How does a nanobody grip a surface where oily side chains lie among charged groups and polar backbone atoms? That is the problem posed by this site on a putative pre-16S rRNA nuclease from a Phycisphaerae bacterium. None of these binders has been made or assayed; all structures and binding effects are predictions.

The target sequence: MPRIIAIDYGTKRIGLAVGDAALRIAMPWDVLDARNDPAADAQTVWDHLRRSGDPVETLVVGLPLNMDGTEGPQAQLVRTFGQALAELSSRPVEYVDERLSSFHAEQKFRPPGKSRNQKSRKPNRPLDAVAAAVILDAYFRQE

The starting nanobody: QVQLQESGGGLVQPGGSLRLSCAASGTLVSENLMGWYRQAPGKERELVASISHKGFTYYAESVEGRFTISRDNVKNTLYLQMNSLKPEDTAMYYCRDIFTDSWGQGTQVTVSS

Backbone model:
Amino acid sequence: MPRIIAIDYGTKRIGLAVGDAALRIAMPWDVLDARNDPAADAQTVWDHLRRSGDPVETLVVGLPLNMDGTEGPQAQLVRTFGQALAELSSRPVEYVDERLSSFHAEQKFRPPGKSRNQKSRKPNRPLDAVAAAVILDAYFRQE
Amino acid sequence: QVQLQESGGGLVQPGGSLRLSCAASGTLVSENLMGWYRQAPGKERELVASISHKGFTYYAESVEGRFTISRDNVKNTLYLQMNSLKPEDTAMYYCRDIFTDSWGQGTQVTVSS
């Protein structure tokens, strides 16, 4: 089964989501710790992906543009990460604009802690994994 | 070898409730991305809900606030609590271990007035 993996890369946390290429449904998956070192972080992500089951067909990385659409230091950090990941995996790495993020994403991906009306005592709400699922959903909509 | 066995389906009136179970062997529901899918006659199979190893959940918009996915790690069993059932929820329901691409045989849910 071909898997598409989306990554919300940050200097402290890395959000992961997985998509079924046939069904084109994004699912929040995991959050990893980052070391503020794009090459080391790319290795961490690739090792995690290999352990969870191959094959990975395509990697999708969120690109945090400035509000005016230009690339700042964070976007350059993300591109350094993505280049390292492409080299490690030998898989296509594609970038998705993150500016369309939080309001539309939350409509589609419910955190476990819709707890206002439910008895979820400890909601697991890894927002970075939700952000990764938003990225992957945007990727599916572009195709 | 991963094996998944669904149970708990049946005939229920609109507004009723059912709880589906998926007993797993050869894999641990606590360590995988697990999902419930459904397929109505003449329609494509769709994801209903998923739960990750860290307990992060997703729900399809059509089941929002009515269905709850959960698991019992001791029994190695995945659950789908379905409340406020509607005729459009009528389908064959399947559990899936997403990373091994393993499917159960399915359990039928029929909601009829």

Residues are numbered sequentially along each chain, and belong to the binder unless marked as the target's. Each variant is compared with the working design, initially the starting nanobody.

What happens on changing Phe99 to Leu in CDR3? The modelled interaction gets stronger, and the substitution is kept. Phenylalanine lies against target Arg3, Val18 and Trp29. Leucine retains only the tryptophan contact but gains a backbone hydrogen bond with target Asp54. That bond may outweigh both the lost packing and the new proximity of binder Asp101 to the same acidic residue.

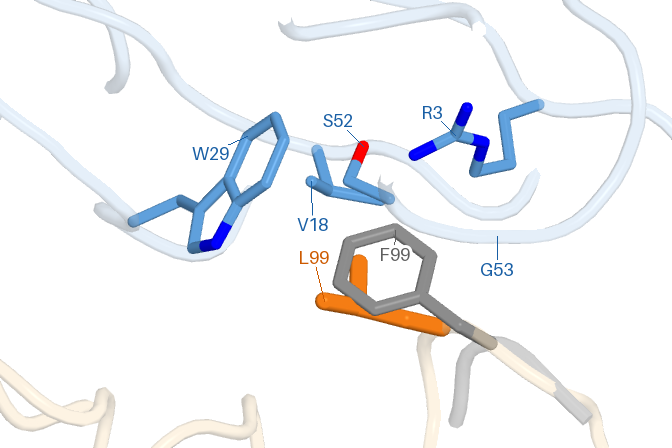
Phe99 to Leu near target Arg3, Val18 and Trp29, with the old side chain gray, the new one orange and target residues blue. These views use one predicted model apiece and draw its polar contacts as dashes; the text counts only contacts that most of the models share.

What about a charge there, with Leu99 to Asp? This variant is predicted to bind far worse, so leucine stays. Aspartate gives up the contact with target Trp29 and the hydrogen bond to target Asp54, which it only grazes. A carboxylate probably fits poorly between an aromatic ring and another acid.

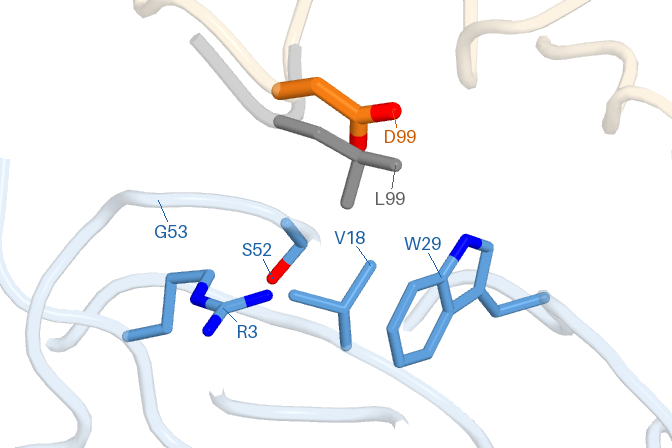
Leu99 to Asp, with target Arg3, Val18 and Trp29.

How does Ile98 to Val, next door in CDR3, fare? Predicted binding is about the same, and isoleucine remains. Both side chains touch target Met27. The binder shifts, trading contacts: Tyr37 reaches target Ile25 and Met27, while Ser52 loses its hydrogen bond to target Trp29. The gains and losses may cancel.

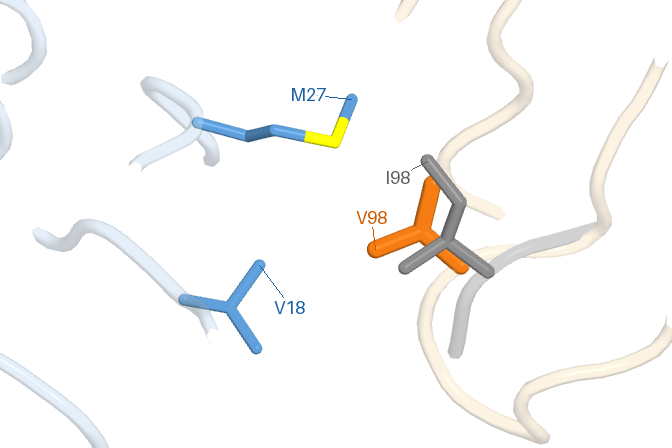
Ile98 to Val beside target Val18 and Met27.

What follows from Tyr59 to Thr in CDR2? The modelled interface improves, and threonine joins the working design. Tyrosine hardly reaches target Lys108, whereas threonine pairs with it through a backbone hydrogen bond. Threonine favors extended conformations, which may help the two main chains align.

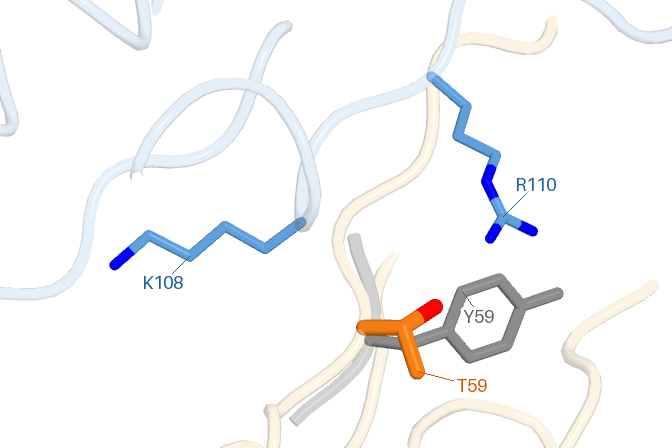
Tyr59 to Thr near target Lys108 and Arg110.

Does Thr100 to Ser in CDR3 make a difference? The modelled interaction is essentially unchanged, so Thr100 stays. Either residue merely brushes target Asp54, suggesting that threonine's extra methyl group does little here.

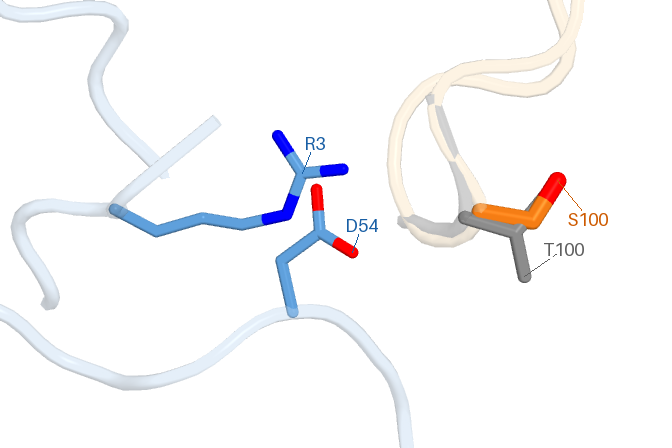
Thr100 to Ser, with target Arg3 and Asp54.

What does a larger side chain do in CDR1, with Leu33 to Trp? The modelled interface deteriorates sharply, and leucine is retained. Leucine contacts target Val18 and Met27; tryptophan adds target Ile25, Ala26 and Trp29. However, Leu47 and Ser50 lose target Met27, and Ser52 loses its hydrogen bond to target Trp29. The indole seems to gain its contacts at its neighbors' expense.

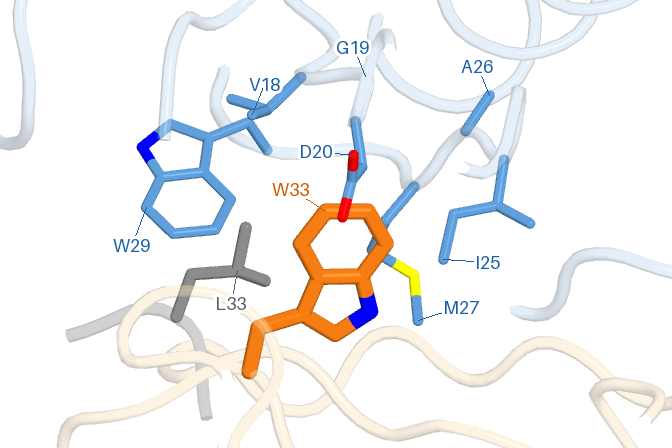
Leu33 to Trp among target Val18, Ile25, Ala26, Met27 and Trp29.

And if the CDR3 ring is restored, with Leu99 to Phe? The variant is predicted to bind worse, so Leu99 stays. Contacts with target Arg3 and Val18 return, but the backbone bond to target Asp54 disappears. This again suggests that the bond is worth more than the extra packing.

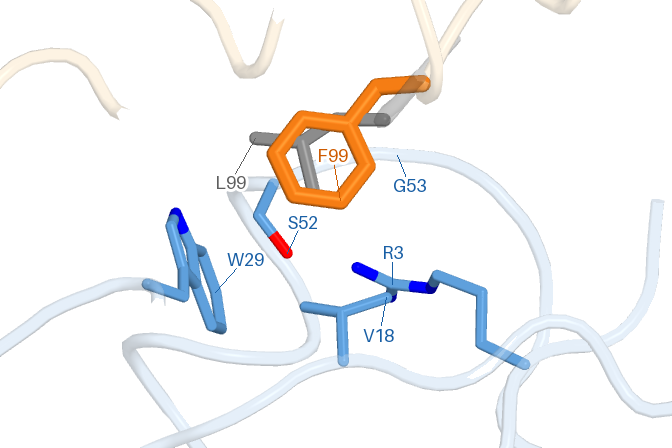
Leu99 to Phe near target Arg3, Val18 and Trp29.

How does CDR2 respond to Ser52 to Ile? The modelled interaction gets much weaker, and serine is kept. Serine sits against target Trp29 and hydrogen-bonds to its backbone. With isoleucine, the binder cannot be placed reliably, so losing the hydroxyl and adding bulk are only plausible causes.

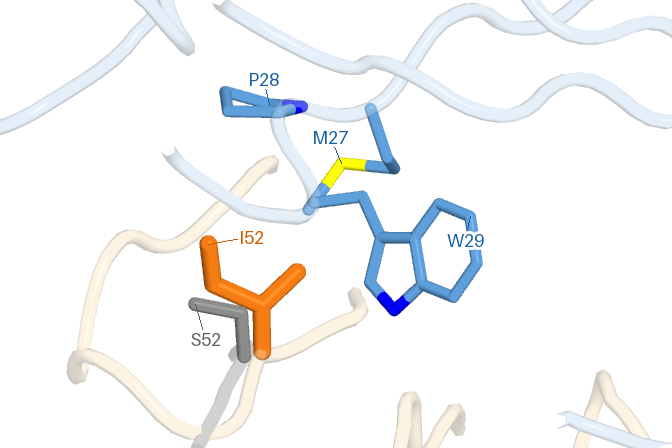
Binder Ser52 to Ile, with target Met27, Pro28 and Trp29.

What if CDR3 takes a polar group, with Ile98 to Asn? Predicted binding is far worse, leaving isoleucine in place. Asparagine still touches target Met27, but the binder moves, separating Tyr37 from target Leu23 and breaking the Ser52 hydrogen bond. Valine also shifts the binder and breaks that bond without penalty, so the likelier cost is a polar amide against oily methionine.

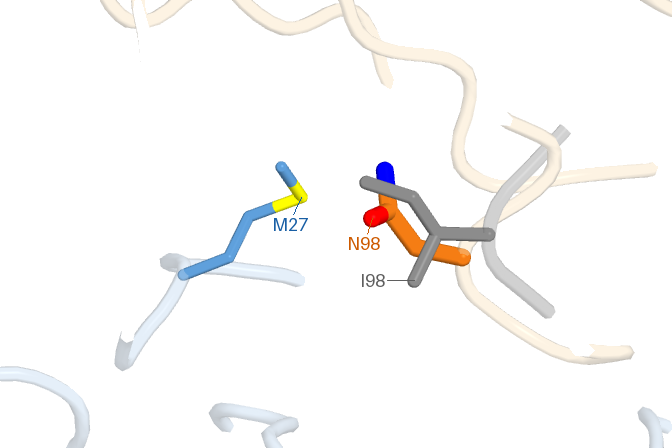
Ile98 to Asn beside target Met27.

What comes of Phe56 to Ile in CDR2? The modelled interface deteriorates greatly, and the ring stays. Phenylalanine nestles among target Pro28, Val31, Pro111, Pro112, Ala129 and Val130. Of these, isoleucine keeps only Ala129, meeting target Asp30 and Pro126 as the binder shifts. This nonpolar pocket apparently needs a particular size and shape as well as hydrophobicity.

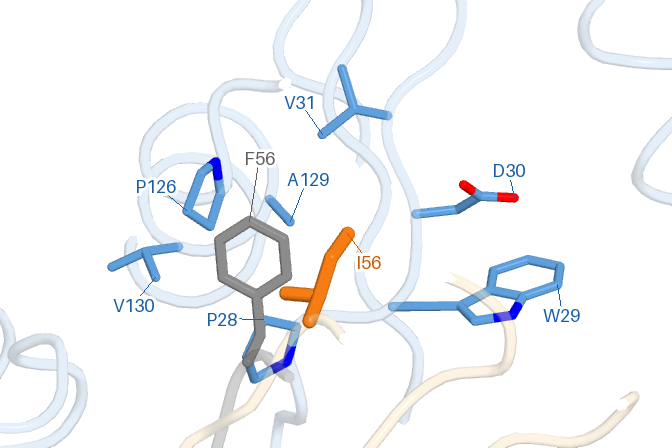
Phe56 to Ile among target Pro28, Val31, Pro126, Ala129 and Val130.

How does Ser52 to Tyr, which keeps a hydroxyl, compare? It is predicted to bind much worse and is dropped. Tyrosine lies against target Trp29 and Asp30 but lacks serine's bond to the backbone. The binder shifts, and His53 loses its hydrogen bond to target Asp30. The hydroxyl probably sits too far out to do serine's job.

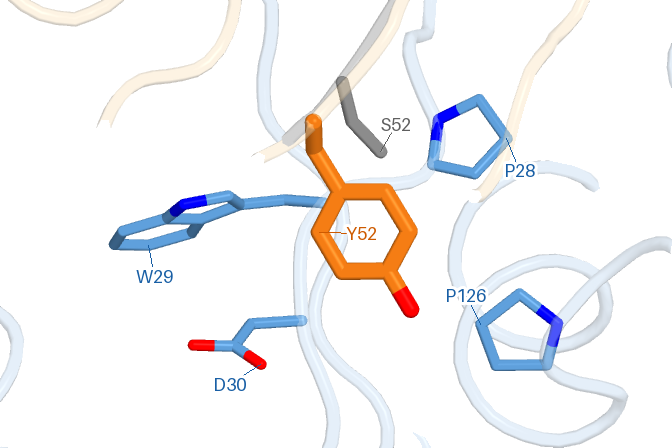
Binder Ser52 to Tyr near target Pro28, Trp29 and Asp30.

What is the effect of Ser50 to Trp, also in CDR2? The modelled interaction gets far weaker, so Ser50 remains. Serine fits against target Met27, while the tryptophan variant yields no dependable arrangement of the complex. Crowding is a reasonable guess, though there are no contacts to confirm it.

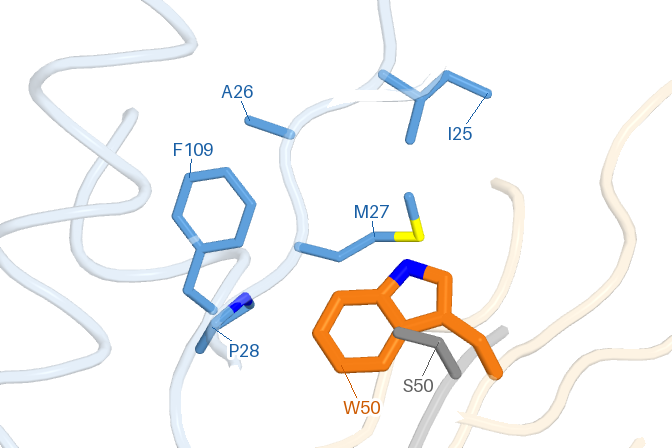
Ser50 to Trp, with target Ile25, Met27 and Phe109.

What happens when CDR2 loses a ring, with Tyr58 to Ala? The variant is predicted to bind better and becomes the working design. Tyrosine touches target Ile25, Lys108 and Phe109; alanine touches target Met27 and Phe109. New backbone hydrogen bonds link framework Ala60 to target Gln107 and binder Glu61 to target Glu106, while Leu33 gains target Trp29. Removing the ring may let the main chains draw closer.

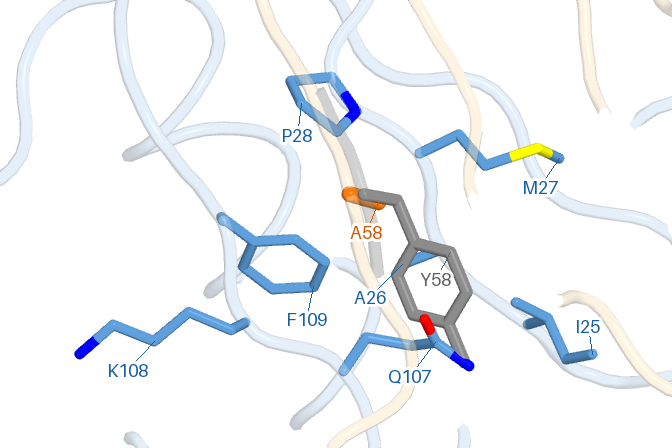
Tyr58 to Ala among target Ile25, Met27, Lys108 and Phe109.

How does a different ring fare, with Phe56 to Pro? The modelled interface deteriorates severely, and phenylalanine stays. Proline touches target Pro28, Pro126 and Val130, leaving much of the pocket uncovered. Lys54 loses its hydrogen bond to target Val31, and the Ala60 and Glu61 bonds go too. Both reduced packing and proline's constrained backbone may contribute.

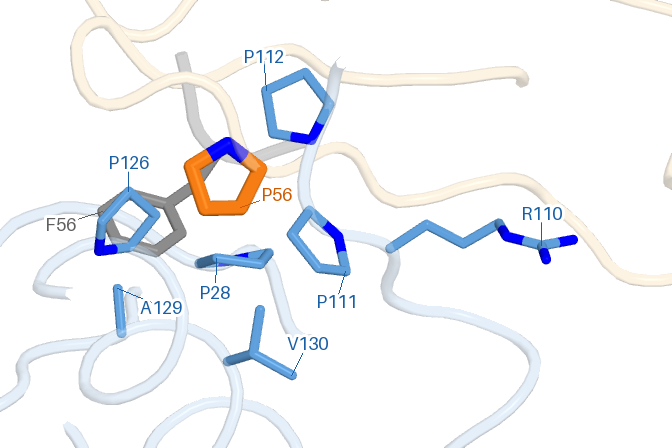
Phe56 to Pro near target Pro28, Pro111, Pro112, Pro126 and Val130.

What about Ser52 to Asp, a short, charged replacement? Binding is predicted to be far worse, so serine is retained. No trustworthy placement emerges to show what becomes of the bond to target Trp29. Aspartate might be too large, or be repelled by nearby target Asp30.

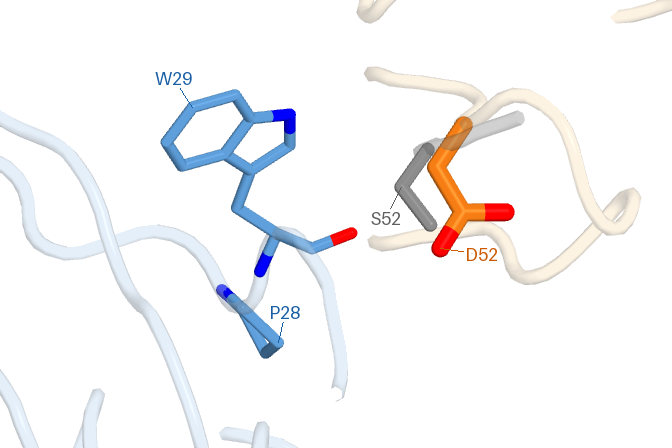
Binder Ser52 to Asp beside target Pro28 and Trp29.

Where does Leu33 to Phe lead? The modelled interaction gets weaker, and leucine stays. Phenylalanine keeps target Val18 and Trp29 and adds target Met27 and Pro28, but the Ala60 and Glu61 backbone bonds are lost. As with tryptophan, extra bulk here seems to disturb the fit elsewhere.

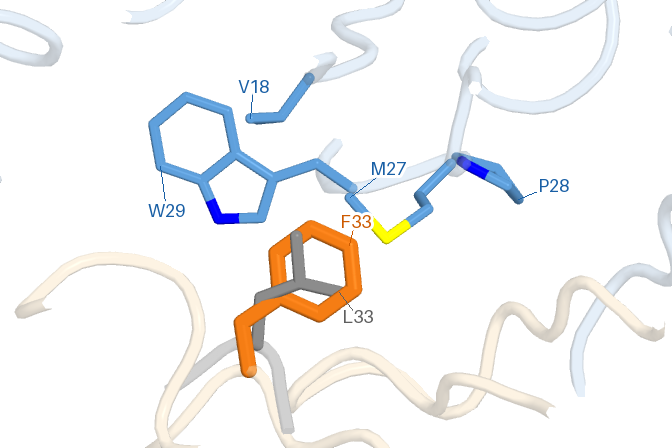
Leu33 to Phe among target Val18, Met27, Pro28 and Trp29.

What does Ile98 to Val do now that Thr59 and Ala58 are present? Predicted binding again hardly changes, and isoleucine is kept. Valine preserves the contact with target Met27, although the Ala60 and Glu61 bonds vanish and Glu64 leaves target Lys108. The contacts do not explain why these losses cost so little.

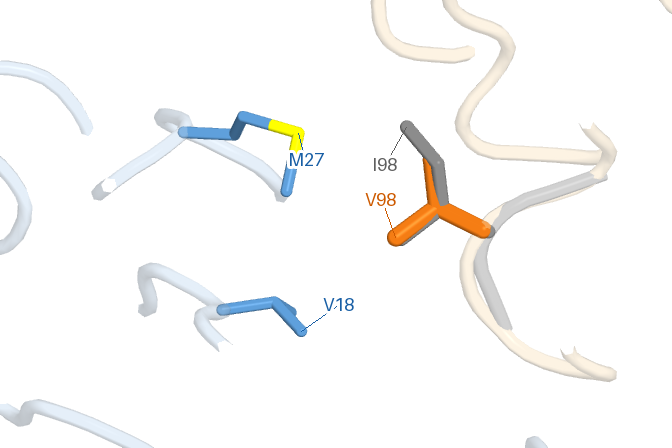
Ile98 to Val, with target Val18 and Met27.

The best design overall combines Phe99 to Leu, Tyr59 to Thr and Tyr58 to Ala. It is predicted to bind far better than the starting nanobody, and its interface is modelled with confidence.

Its sequence: QVQLQESGGGLVQPGGSLRLSCAASGTLVSENLMGWYRQAPGKERELVASISHKGFTATAESVEGRFTISRDNVKNTLYLQMNSLKPEDTAMYYCRDILTDSWGQGTQVTVSS

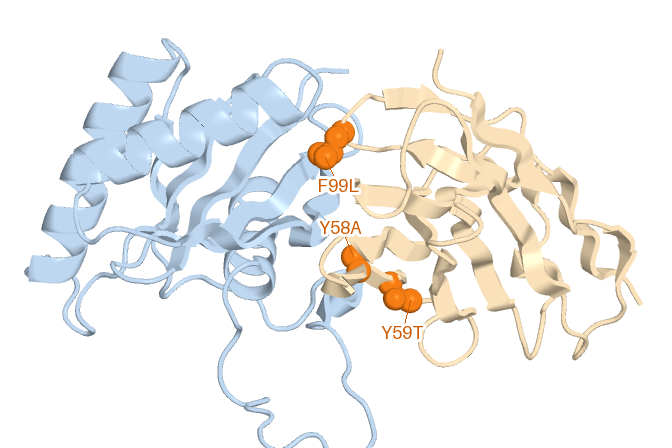
The whole final complex, with the target pale blue, the binder pale orange and side chains that differ from the start as orange spheres.

For this target, the predictions favor moderate nonpolar packing combined with close backbone contact. Aliphatic side chains suit the patch of target Val18, Met27 and Trp29: leucine at binder positions 33 and 99, and isoleucine or valine at 98. In CDR2, they favor phenylalanine at 56 for the proline-rich pocket, small serines at 50 and 52, and compact Ala58 and Thr59, which appear to help the main chain pair with target residues 106 to 110.

Around this core, Tyr37 and Leu47 add packing, and salt bridges join Lys54, Glu64 and Arg96 to target Asp30, Arg110 and Asp20 respectively, though no variant tests these positions directly. The predictions argue against aromatic rings at 33 and 99, added bulk at 50 or 52, smaller residues at 56, an amide at 98 and an acid at 99. A side chain that touches more of this target is often no better, probably because it keeps neighboring residues from making their own contacts.